# Side-chain changes in a minibinder against dTDP-glucose 4,6-dehydratase

The starting design is a 69-residue minibinder that rests two helices against a bacterial dTDP-glucose 4,6-dehydratase. No binding was measured: the structures and the effects on binding all come from computational prediction.

Target sequence: MRAWHHTYGLPVLTTNCSNNYGPYHFPEKLIPLVILNALAGKPLPIYGDGQQVRDWLYVKDHCSAIRRVLEAGRLGQTYNVGGWNEKPNLEVVHTICAILDELQPHADGESYTGQISFVQDRPGHDRRYAIDARKLERELGWKPAETFETGIRKTVQWYLDNQTWVDNVTSGTYRNWVAQQYGAAA

Starting binder: MIKTFKFKTKEDALDFYIILLFPEKERSEYFGEEIQMFELLSFKGKTVILDVKEEAKLLIEGVYQYVQQ

Structure prediction before any mutation:
């Protein structure tokens, strides 16, 4: 866990957060991967039976939580940030498909759920991963503003509206940059 | 390259920095190791000055637009 330190000498506070989702997330994560594969006609992979549970924290809620910790948090303390959105992965995928069925239906009228593909589970894939985030609410009164339903709809719509960014990220330019280290002169 | 980002509110400036700073674990999974995409030069009020790597420009400018919506 990385302690946050700021040029203005902000106190050392430590935060751990749940799985972030929302605009500008790379496609290696479940939510962006499912959205982009659905739109491309590709399989929506579900590892195992899809009952692995993760907590999902909308990006704007993450920002508001950090602002609250900086405003009122106690020095030297650790604050876990949760989205209060524990969902089985299969439920997440079905929710995304239902939204896409509404917002950009398949030409043939079939649901995006038809692209779901169950694949062998990865070694070490935890069945449930969730952060206990009660301290932040209890001590600082912070609660997420988005439900999963509201936040995920905003996210799907964002990816539909921002294809230029998506194309750039998926081109491989960023992947090659990591592999070769930054050596190209600007 | 040194870029100055000005915001309407202090909250937008902070959100911009938070979004860029905290998803490094997710980017690390994509890139294999933590890659420094920018260096913070100054954060005063509603103004953030970064030294930005060219490859990160589109991402950082995208986040800049996003927090102001």

The binder's first helix lays L14, I18, I19 and F22 across a largely nonpolar target surface that includes W4, V59, C63, I66 and L70, while binder D15 forms a salt bridge with target R67. The second helix lies along target P23, Y24, W165 and N168, and a binder loop reaches target W177. Each step mutates the best design so far and is compared with it; only improvements are carried forward.

## The first helix and second strand

In the first step, binder D15→M is predicted to destabilize the complex. The aspartate sits against target C63 and pairs with R67, whereas the methionine variant cannot be placed on the target with confidence. Removing the negative partner of the arginine is a plausible cause.

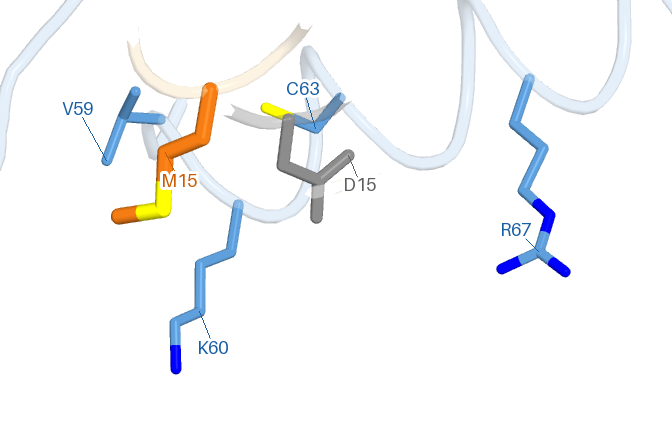
Binder D15→M near target V59, K60, C63 and R67, with the old side chain in gray, the new one in orange and target residues in blue. Only one of the repeated predictions is pictured each time, with dashes for its possible hydrogen bonds; a bond that most other predictions lack is treated as absent in the text.

Binder F43→Y, on the second strand, leaves predicted binding about the same. Phenylalanine touches target Y8, but tyrosine finds no lasting partner, and the binder settles differently, exchanging contacts elsewhere. The added hydroxyl brings no evident benefit, so F43 stays.

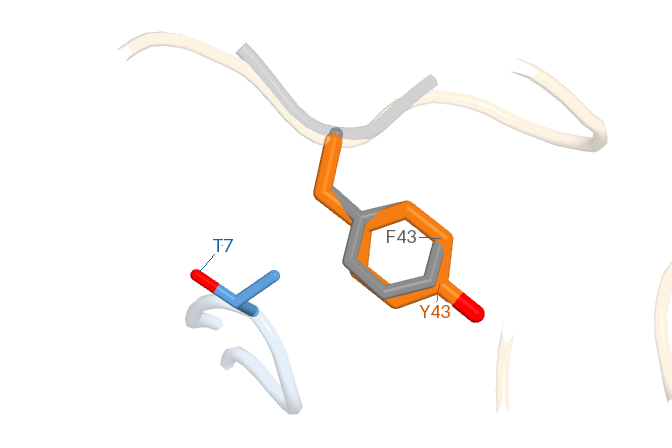
Binder F43→Y near target T7, with the old binder superimposed on the new pose.

With D15→K, the binder is predicted to bind worse. The position of the binder is again uncertain, so no new contacts can be assigned. Lysine would replace the salt bridge with a positive charge near target R67 and K60, where repulsion is likely.

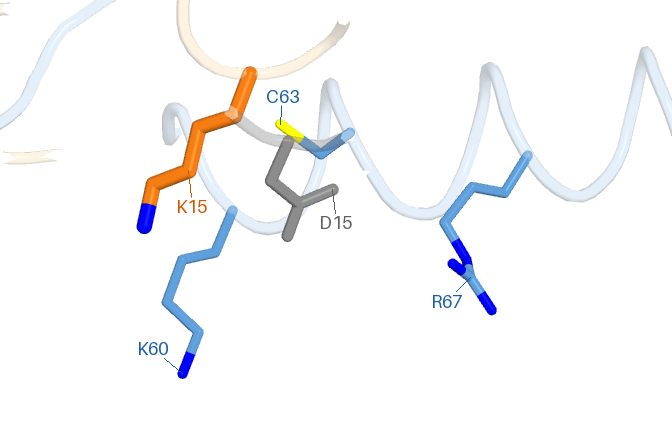
Binder D15→K near target K60, C63 and R67.

## The second helix and the loop

Binder V63→I is predicted to stabilize the complex greatly. Valine on the second helix only grazes target Y24; isoleucine, one carbon larger, sits properly against it. Binder Y66 gives up its own contact with Y24, while binder Y30 gains target P27 and R175, and binder L58 gains T164. The extra carbon probably fills space beside the aromatic ring. I63 is carried forward.

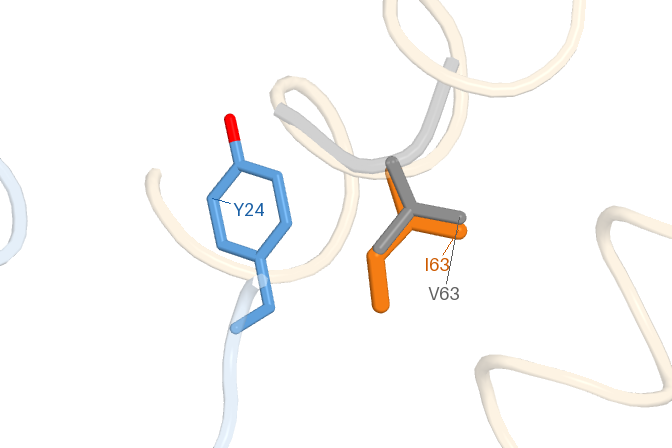
Binder V63→I beside target Y24.

The loop mutation E34→G makes little difference to predicted binding. Neither residue engages the target consistently, which fits the neutral result, although binder Y30 loses a hydrogen bond to target R175 and binder I35 leaves V178. E34 is retained.

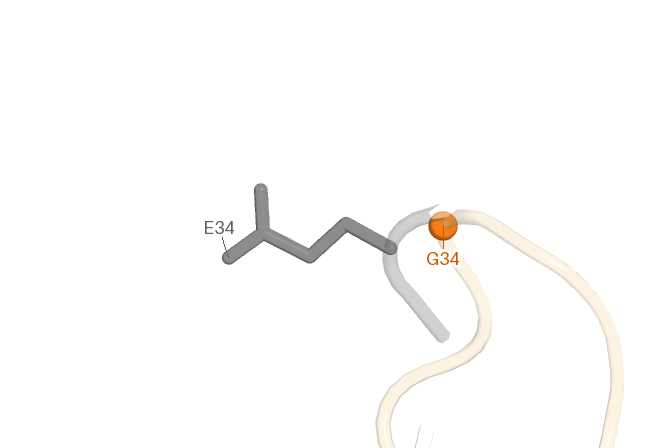
Binder E34→G, with the old binder superimposed on the new pose and no target residue near enough to draw.

## Aromatic positions and the rim

A binder carrying both F22→Y and Y66→W is predicted to bind better. On the first helix, position 22 moves from target H62 to C17 and N20. On the second, tryptophan keeps the contacts with target P23, V59 and K60 but loses the hydrogen bond to Y58. Its broader ring may cover this patch more fully, yet the gain cannot be assigned to either mutation alone. Both enter the best design so far.

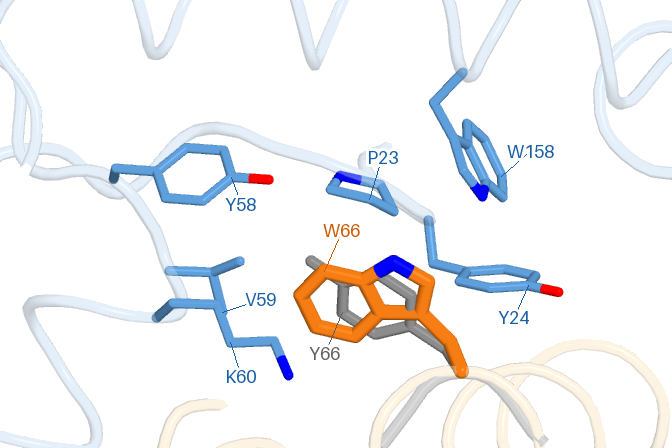
Binder Y66→W among target P23, Y24, Y58, V59, K60 and W158.

Together, binder F31→T and E33→V are predicted to destabilize the complex. F31, at the end of the first helix, and E33, in the loop, both lie against target Y182. Threonine scarcely reaches that ring, valine has no persistent contact, and the binder moves, bringing its L21 and Y22 to target R2. The shorter side chains may leave Y182 poorly covered, though their effects cannot be separated.

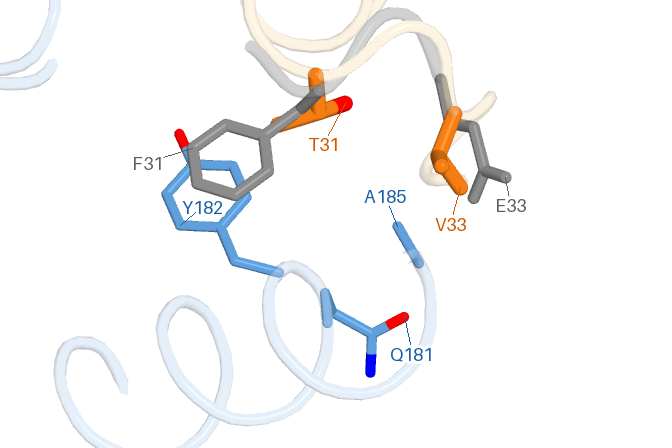
Binder F31→T and E33→V near target Q181, Y182 and A185.

## Across the two helices

The pair D15→T and A56→V is predicted to bind far worse. Binder T15 still touches target C63 but cannot form the salt bridge to R67. Position 56, on the binder's second helix, has no regular partner on the target as either residue. The binder repositions and loses contacts with target W177, Q181 and Y182. The missing charge fits the earlier results at position 15, but valine may also contribute.

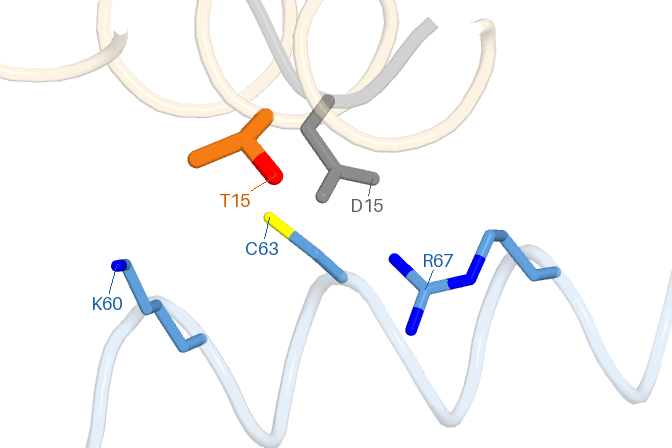
Binder D15→T near target K60, C63 and R67.

Combining binder L14→S with A56→K is predicted to destabilize the complex severely. Leucine spans target R67 and L70, whereas the small, polar serine retains only R67; the lysine just brushes target Y174. The binder moves here too, shedding the same contacts with W177, Q181 and Y182. Lost nonpolar packing could be responsible, but this step and the previous one both enlarge A56, so crowding there is also possible.

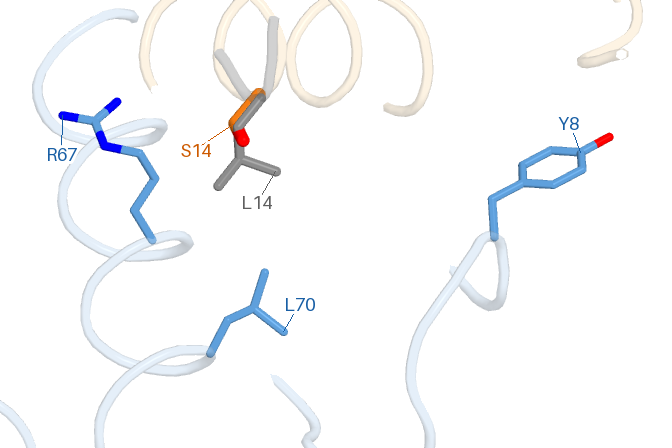
Binder L14→S near target Y8, R67 and L70.

## The far end of the first helix

With R27→N alone, the binder is predicted to bind far worse. In the best design so far, the arginine makes only glancing contact with target Y182, and asparagine does likewise with target E28. The binder changes position, and its L58 separates from target T164 and W165. These slight local contacts do not explain so large a loss, although a long, positive side chain may suit the vicinity of the acidic E28.

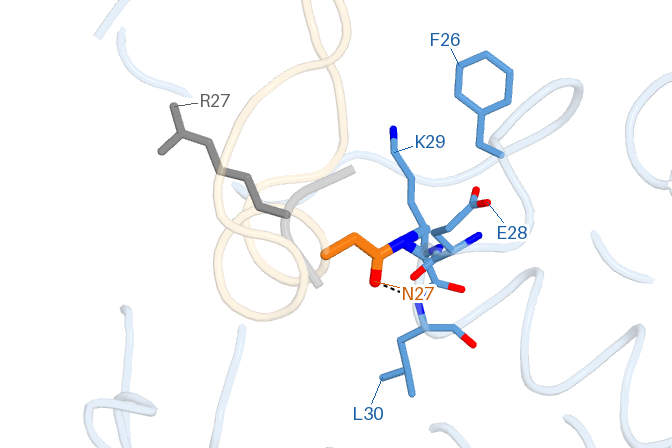
Binder R27→N near target F26, E28, K29 and L30, with the old binder superimposed on the new pose.

Binder E29→N is also predicted to destabilize the complex. The glutamate pairs with target K29 in the starting design, but by this stage neither it nor asparagine holds a contact. Binder I35 loses target Q181, and binder L58 loses T164 and W165. The effect appears indirect, and its cause is unclear.

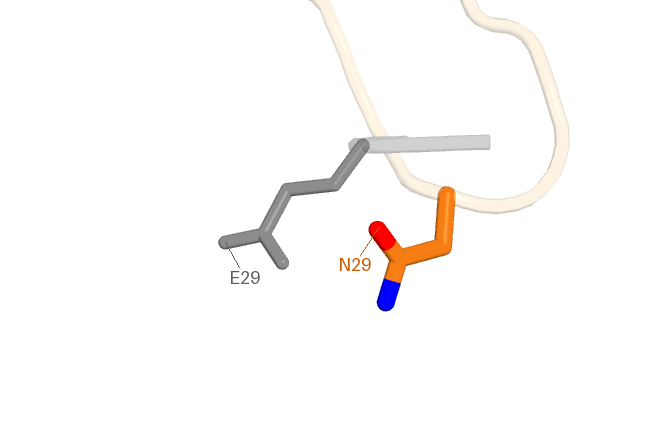
Binder E29→N, with the old binder superimposed on the new pose and no target residue within drawing range.

## Along the first helix

Binder P23→R is predicted to stabilize the complex. Proline offers the target no lasting contact, whereas arginine hydrogen-bonds to the backbone of target Y24 and to H25, and also lies against that histidine. Nearby, binder E26 gains a salt bridge with target K29. A long hydrogen-bond donor seems well suited to this target loop, and removing proline may also favor the helix. R23 joins the best design so far.

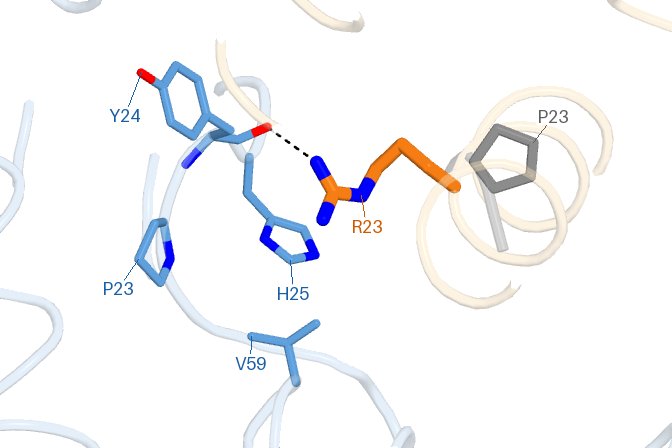
Binder P23→R near target P23, Y24, H25 and V59.

The conservative mutation D15→E yields a binder predicted to bind worse. Glutamate keeps target C63 and the salt bridge to R67, and even adds a salt bridge to K60, but binder E11 loses target R67 and binder I18 loses W4. Read alongside methionine, lysine and threonine, this suggests that the position needs short reach as well as negative charge.

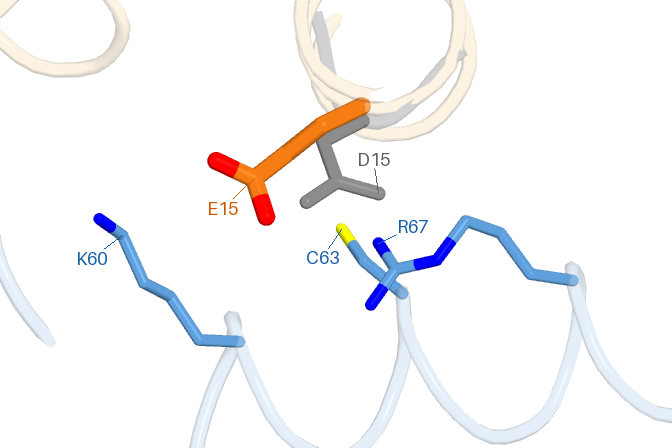
Binder D15→E near target K60, C63 and R67.

Predicted binding is essentially unchanged by binder E24→H. The salt bridge to target R2 disappears and histidine forms nothing in its place, so this ion pair seems to contribute little, perhaps because it is exposed to water. The mutation is not kept.

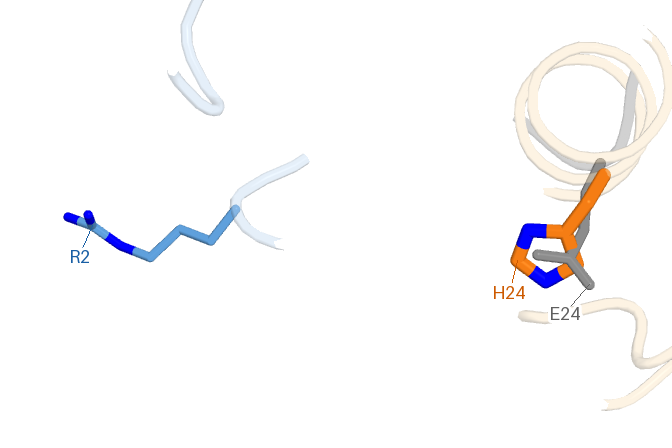
Binder E24→H near target R2.

Binder L14→M has no clear effect on the predicted stability of the complex. Leucine now touches target Y8, R67 and L70, while methionine keeps only R67; binder D15 gains a salt bridge to target K60, and binder Y17 reaches A3. Those gains may offset the losses, and leucine stays.

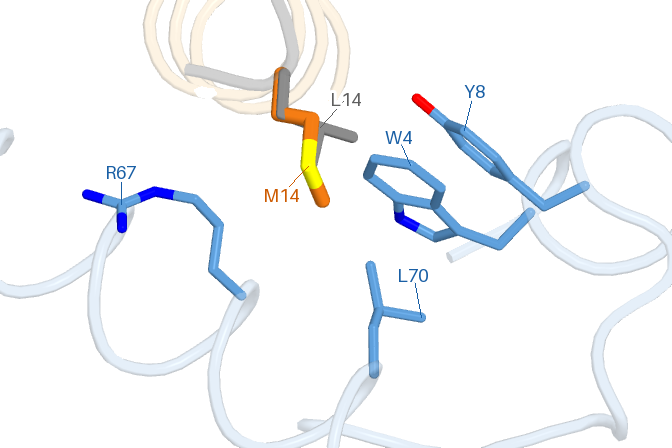
Binder L14→M near target W4, Y8, R67 and L70.

## The interface as a whole

The best design overall carries F22→Y, P23→R, V63→I and Y66→W. It is predicted to bind far better than the starting design, and its interface is modelled with confidence.

Final binder: MIKTFKFKTKEDALDFYIILLYREKERSEYFGEEIQMFELLSFKGKTVILDVKEEAKLLIEGIYQWVQQ

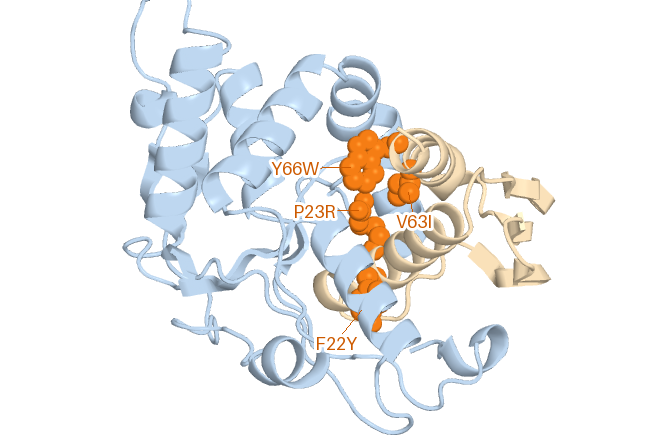
The final complex, with the target in pale blue, the binder in pale orange and the side chains that differ from the start as orange spheres.

The predictions favor close coverage of the target loop from P23 to H25: isoleucine at binder position 63 against Y24, and arginine at 23 to hydrogen-bond with the loop. The aromatic residues Y22 and W66 are favored as a pair. Along the target helix bearing C63 and R67, the preference is for aspartate at binder position 15, flanked by nonpolar side chains, with leucine or methionine acceptable at 14.

The predictions also favor keeping binder R27, which in the final model forms a salt bridge with target E28, together with E29 and the F31 and E33 pair against target Y182. They argue against lengthening D15 or removing its charge, and against asparagine at 27 or 29. Enlarging A56 deserves caution, although it is never tested alone. Binder positions 24, 34 and 43 tolerate the substitutions tried, with no predicted gain.